Mutating a minibinder against a fungal SCP domain protein

The target is an SCP domain-containing protein from Fusarium oxysporum Fo47, and the sequence shown may be one domain of it.

Target: MGRHSVKLIDYIFARLFTRALSSDKQEALRLHNVARSNVKVKAIVWDSKLESAATAYAKKLAKAGKMQHSAGKDRPNQGENLAYAWASNGFKNPITAGAQGWLNEKKYYKGETIPKGNFSKYGHYTQCVWKSSTKIGIGAAKDSKGAWYTVARYSGPGNVVGQKPY

Starting minibinder, 75 residues: MRRRRFSGILISLDADGEEQVWVLTVERYRDPETGAIVREVFRGRLVPPPPDPGDRRAWRRWLRRLRRRLRRRRR

Predicted structure:
């Protein structure tokens, strides 16, 4: 009973810990994984280090009031999606709003090899579903005007020139 | 569930630094007993890219069209 009970307590603790991800982040992850499943790409897994880095960068963007990708040297072997969003009644789920915006670009992806065609219209979608991106973390920060900057970081990087996402 | 619709803007940035602007429709659902927001669904429509800011007439027309899109209500 004792050693079995300790393992059960560890299992319950692990379940509670893994359910600590906010409902906003859980929904954004689910949207990614629905889209990935639809194109037969393995589910992407949440990574707390990527989340912390994404949150830190979102705070920098919100403070600067500026949409700008981080330098590649500051995120080695990582892809990055950015969104800025505002709504008249605010957001309960700004991270989900950003993810939905990126995934809405699916309708512009026609199977091109990166970066051919209209990459600017589909490139956030292809990163979301990139088969060799195995981990994701997303963070957001609100600016002084009530708008949200959302950053997603992906390990390994997507949108590799000369390749397709799936 | 009770549903409310309202509008927002989403801007995304591609690898070359070009911005794409979306008009969002936000559908917000609340639990009628508790009032808690239980779901938000987001739909976006890409808008034409903004004109050069130096072309004041084109910029004002673009803003007017954007404002009309933000005011549209369904139902």
């Amino acid at each position: 009973m004792g050693r079995h009970s300790v393992k059960l307590i560890d299992y319950i603790f692990a379940r509670l810990f893994t359910r600590a991800l906010s409902s906003d982040k859980q929904e954004a992850l689910r949207l990614h994984n629905v889209a990935r499943s639809n194109v037969k790409v393995k589910a992407i897994v949440w990574d707390s280090k990527l989340e912390s880095a994404a949150t830190a960068y979102a705070k920098k963007l919100a403070k600067a009031g500026k949409m700008q990708h981080s330098a590649g040297k500051d995120r080695p072997n990582q892809g990055e999606n950015l969104a800025y969003a505002w709504a008249s009644n605010g957001f309960k789920n700004p991270i989900t709003a950003g993810a939905q915006g990126w995934l809405n670009e699916k309708k512009y992806y026609k199977g091109e090899t990166i970066p051919k065609g209209n990459f600017s219209k589909y490139g956030h979608y292809t990163q979301c579903v990139w088969k060799s991106s195995t981990k994701i973390g997303i963070g957001a920060a609100k600016d002084s005007k009530g708008a949200w900057y959302t950053v997603a970081r992906y390990s390994g990087p997507g949108n590799v020139v000369g390749q397709k996402p799936y | 569930m009770r549903r409310r619709r309202f509008s927002g803007i989403l801007i995304s940035l591609d690898a070359d630094g070009e911005e794409q602007v979306w008009v969002l429709t936000v559908e917000r659902y609340r639990d009628p007993e508790t009032g808690a927001i239980v779901r938000e669904v987001f739909r976006g429509r890409l808008v034409p890219p903004p004109p050069d800011p130096g072309d004041r007439r084109a910029w004002r027309r673009w803003l007017r069209r954007l404002r009309r899109r933000l005011r549209r209500r369904r139902r």

The target's site includes a strand around Y84 and W86, a loop from S88 to N93, a helical surface from T96 to Y108, and a patch around H69 and H124. All structures and outcomes here are computed, not measured, with each effect reflecting how a predicted interface is rated. Each trial mutates the template, meaning the best binder so far.

The binder's first strand pairs with the target's strand. What happens with I9E/E40T, in the binder's first and third strands?

Result: The pair is predicted to destabilize the complex. In the template, I9 makes a backbone hydrogen bond with target W86, and E40 bonds to target K92 and N93. The variant cannot be placed reliably, so its contacts are unknown.

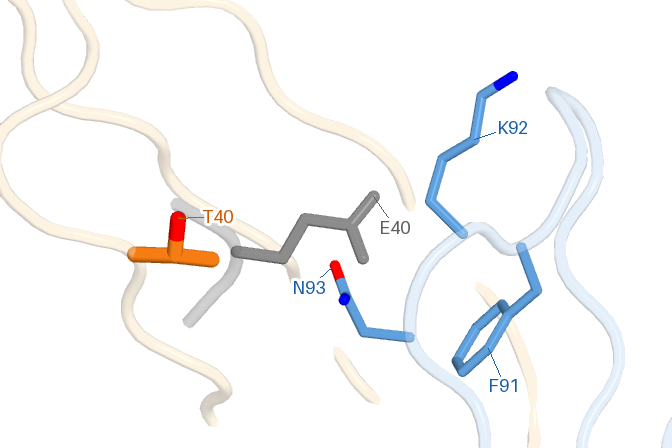
E40T is shown near target F91, K92 and N93, with the old side chain gray, the new one orange and target residues blue. These views use one predicted model apiece and draw its polar contacts as dashes; the discussion ignores those that don't recur across predictions.

What does I9T do on its own?

Result: Predicted affinity is lower, and the binding mode is again uncertain. Threonine could make the same backbone bond, so the loss suggests that isoleucine's larger, nonpolar side chain matters too.

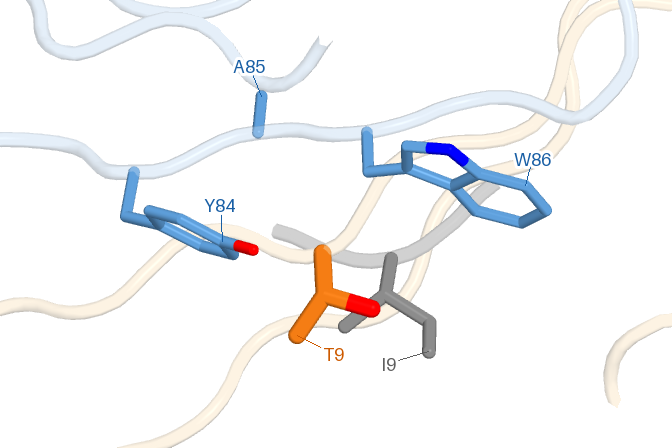
I9T is overlaid on the template's pose beside target Y84, A85 and W86.

How does L13G/L46F, in the first and third strands, compare?

Result: Predicted affinity is about the same, and the template stays. Glycine gives up L13's packing on target M67, Q68 and H69, while F46 only grazes target K121. New contacts, including binder S12 with target E105, may compensate.

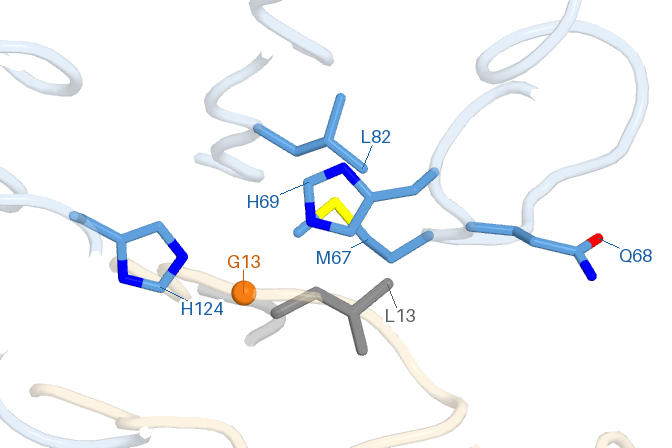
L13G is shown with target M67, Q68, H69, L82 and H124.

Binder L24 and F42, on neighboring strands, both rest against target F91. What follows from L24E/F42Y?

Result: This is a predicted loss, with no dependable placement of the binder. A charge and a hydroxyl may suit this largely nonpolar patch poorly, though their effects cannot be separated.

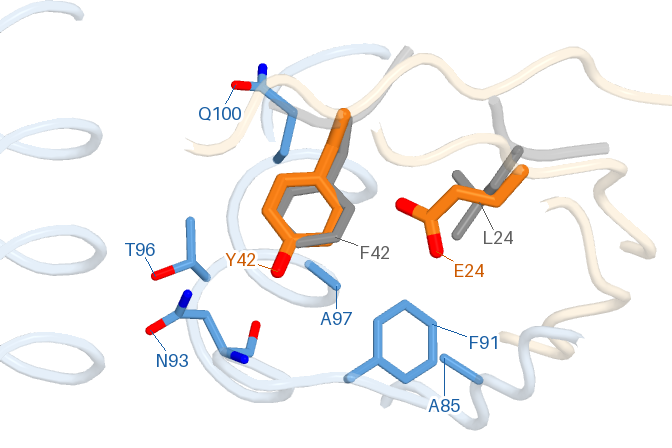
L24E/F42Y is overlaid on the template's pose near target F91, T96, A97 and Q100.

What about S7K/Q20L, in the first and second strands?

Result: The predicted gain is large, and both mutations enter the template. K7 keeps serine's backbone bonds to target S88. Where Q20 bonded to the backbone of target S120, L20 lies against target E105, S120 and K121. Leucine may suit the carbon stems of these polar residues, but either mutation could supply the gain.

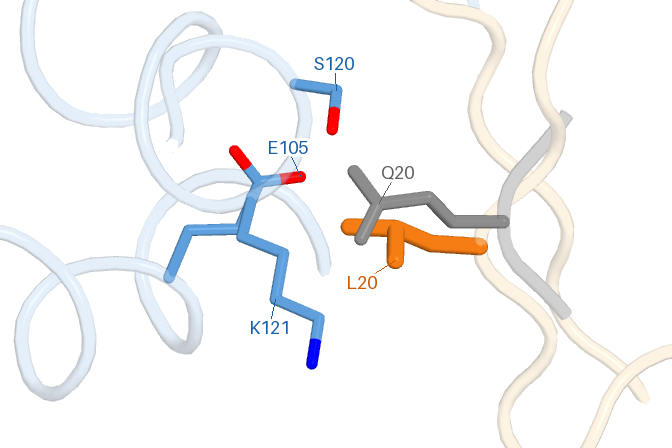
Q20L is shown with target E105, S120 and K121.

In the binder's helix, R67K keeps the positive charge. What is its effect?

Result: It is predicted to stabilize the complex and is carried forward. Both arginine and lysine hydrogen-bond to target Y84 and lie against target W86, so the contacts do not explain the difference.

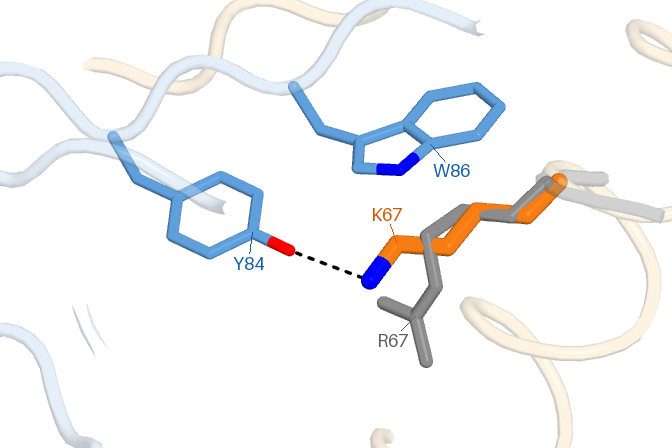
R67K is shown beside target Y84 and W86.

S12T adds a methyl group in the first strand. How does the complex respond?

Result: The predicted effect is negative. The hydrogen bond to target E105 survives, but packing shifts from target H124 to W102, and binder K7 loses its bonds to target S88. The branched side chain may nudge the strand out of position.

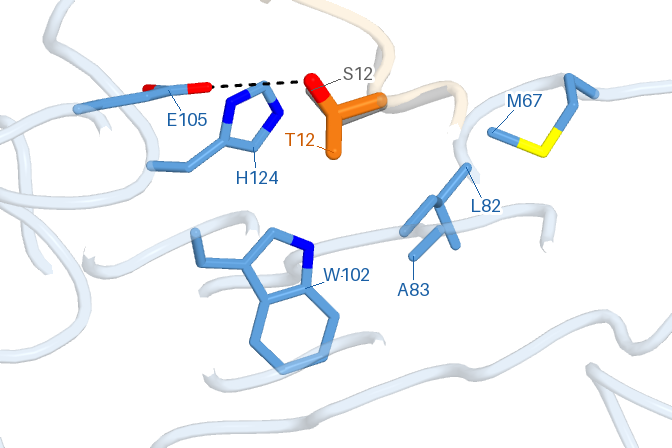
S12T is shown among target residues including W102, E105 and H124.

What if K7I/E40F makes two charged strand positions hydrophobic?

Result: Predicted affinity is much lower. In the template, K7 bonds to target S88 and E40 to target K92 and N93, whereas the variant has no trustworthy pose. Phenylalanine cannot replace glutamate's side-chain hydrogen bonds, which is one possible cause.

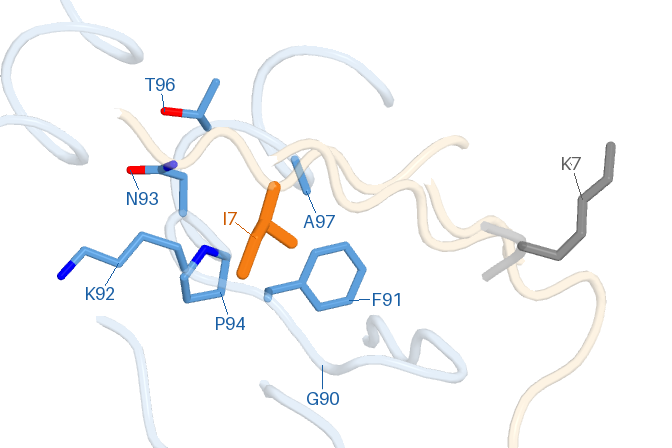
K7I is shown in an overlay on the template's pose, with target residues including F91, K92 and N93.

W22Y exchanges one aromatic for another in the second strand. What does that do?

Result: It brings a large predicted loss. Tryptophan covers target N104, K107 and Y108, while tyrosine instead hydrogen-bonds to target E105. Binder K7 and I9 also lose contacts, so the cost may extend beyond the ring itself.

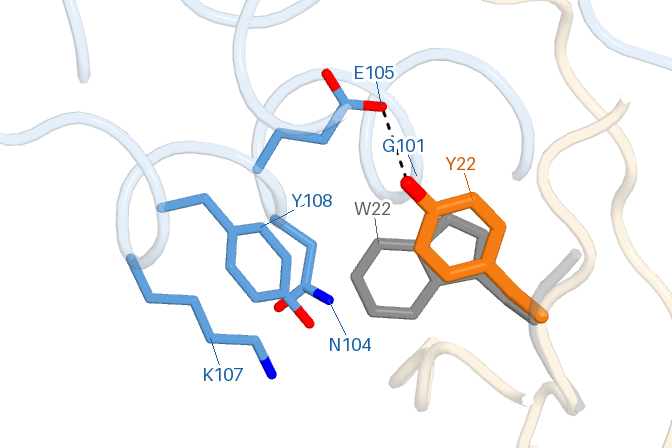
W22Y is shown with target N104, E105, K107 and Y108.

What comes of reversing a helix charge with K67E?

Result: The mutation is predicted to destabilize the complex greatly. Glutamate still touches target W86 but loses the hydrogen bond to target Y84. Since arginine and lysine both make that bond, a long, positive donor seems to suit these aromatic residues.

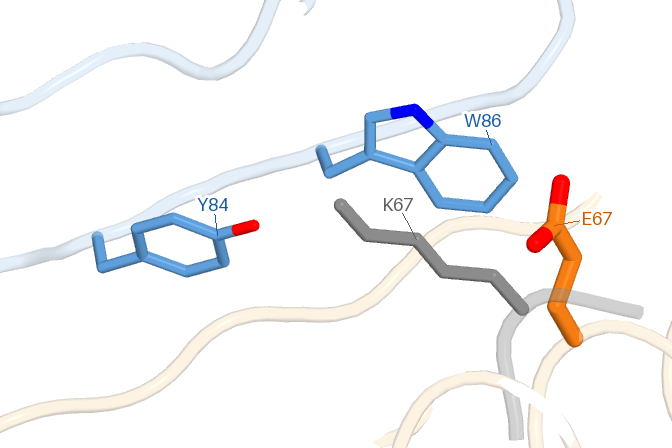
K67E is shown beside target Y84 and W86.

How does the binder fare with I37F/R74S, one in a loop and one near the helix end?

Result: Predicted affinity is higher, and both mutations join the template. F37 reaches target N93 as well as K92, and S74 hydrogen-bonds to target S88, which arginine only brushed. Either could help, even though binder E40 loses one bond to N93.

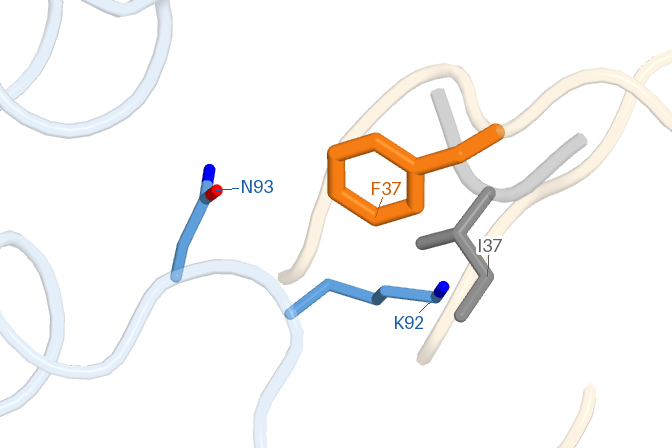
I37F is shown with target K92 and N93.

What does F42L do in the third strand?

Result: The predicted effect is neutral, and F42 stays. Leucine keeps target A97 and Q100 but leaves F91 and T96. New backbone bonds to Q100, and binder V26 meeting F91, may make up the difference.

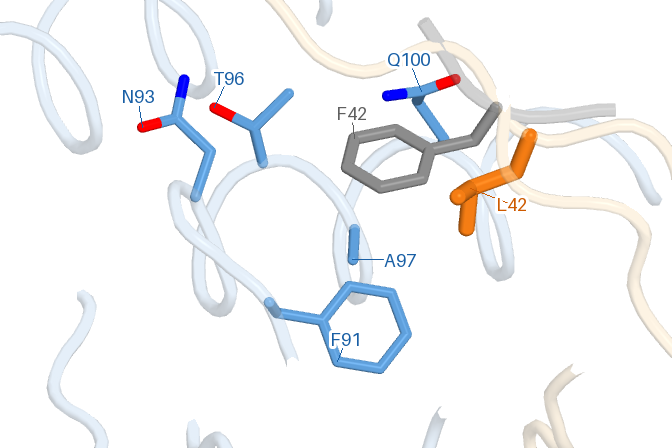
F42L is shown with target F91, T96, A97 and Q100.

Neither binder D16, in a loop, nor R73, in the helix, touches the target consistently. What happens with D16R/R73L?

Result: The predicted effect is strongly negative. The new residues make no lasting contact either, yet binder K67 loses target Y84 and W86, and binder L70 loses W86. This suggests an indirect shift of the helix.

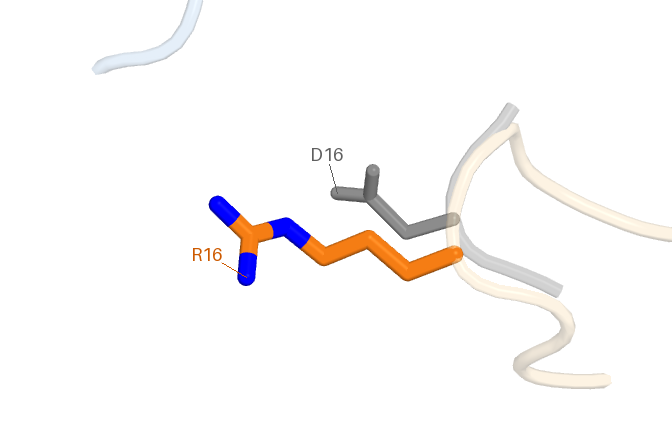
D16R is shown with no target residue close enough to draw.

What do S12T/W22Y do together on the current template?

Result: Predicted affinity falls sharply. T12 only skims its target neighbors, losing serine's bond to E105, and Y22 again trades packing for a bond to E105. The binder's helix also loses contacts with target Y84 and W86.

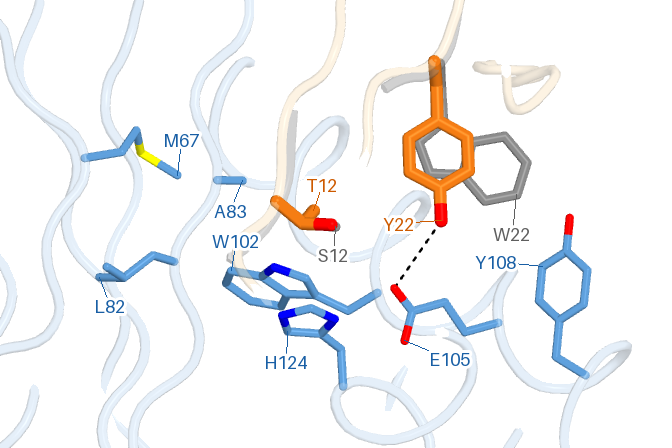
S12T/W22Y is shown among target residues including W102, E105, Y108 and H124.

What about E18R/F37I, which reverses a second-strand charge and restores the loop's isoleucine?

Result: The predicted loss is large. I37 keeps target K92 but loses N93, and binder R28 no longer rests on K92. That fits a role for the phenyl ring, though the charge reversal may matter even without a lasting target contact at position 18.

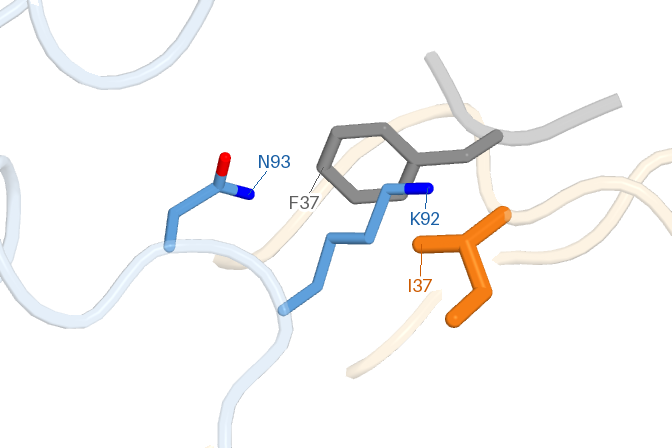
F37I is shown with target K92 and N93.

How does W22Y/P53Y behave, pairing the aromatic swap with a loop mutation?

Result: Predicted affinity is essentially unchanged, and the template stays. Y22 gives up tryptophan's packing and scarcely reaches target E105, while position 53 makes no persistent contact before or after. The contacts do not explain why tyrosine is tolerated here.

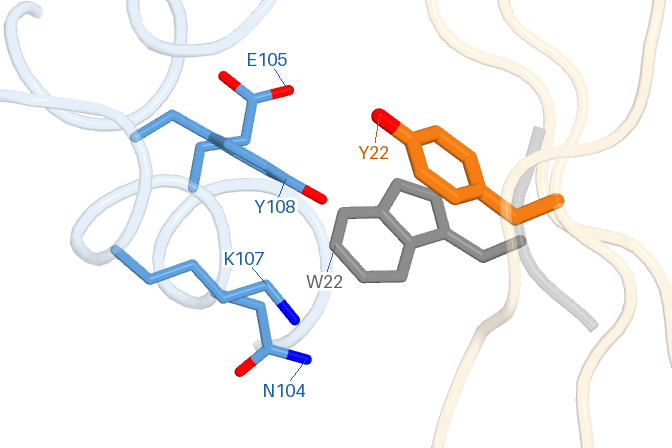
W22Y is shown near target N104, E105, K107 and Y108.

The best design carries S7K/Q20L/I37F/R67K/R74S, with a confidently modelled interface and much higher predicted affinity than the start.

Final design: MRRRRFKGILISLDADGEELVWVLTVERYRDPETGAFVREVFRGRLVPPPPDPGDRRAWRRWLRRLKRRLRRRSR

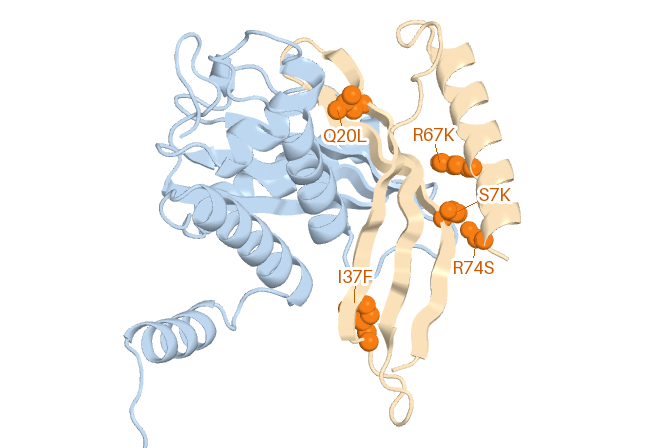
The final complex has the target in pale blue, the binder in pale orange and the side chains that differ from the start as orange spheres.

What, then, does this target want? The predictions favor a binder strand whose backbone pairs with target Y84, W86 and S88, with isoleucine at binder position 9 and serine at 12. They favor nonpolar side chains at 24 and 42, near target F91 and A97, with phenylalanine or leucine serving at 42. Tryptophan is the safer choice at 22, against the target's helix, and lysine is the best tried at 67, beside target Y84 and W86. Binder K7 with L20, and F37 with S74, are favored as pairs, while E40 supplies hydrogen bonds to the target's loop.

The predictions disfavor threonine at binder position 9 or 12, glutamate at 67 and, in most settings tried, tyrosine at 22. Paired mutations also suggest caution about placing a charge at 24, replacing E40, or changing charged residues that appear to lie outside the interface.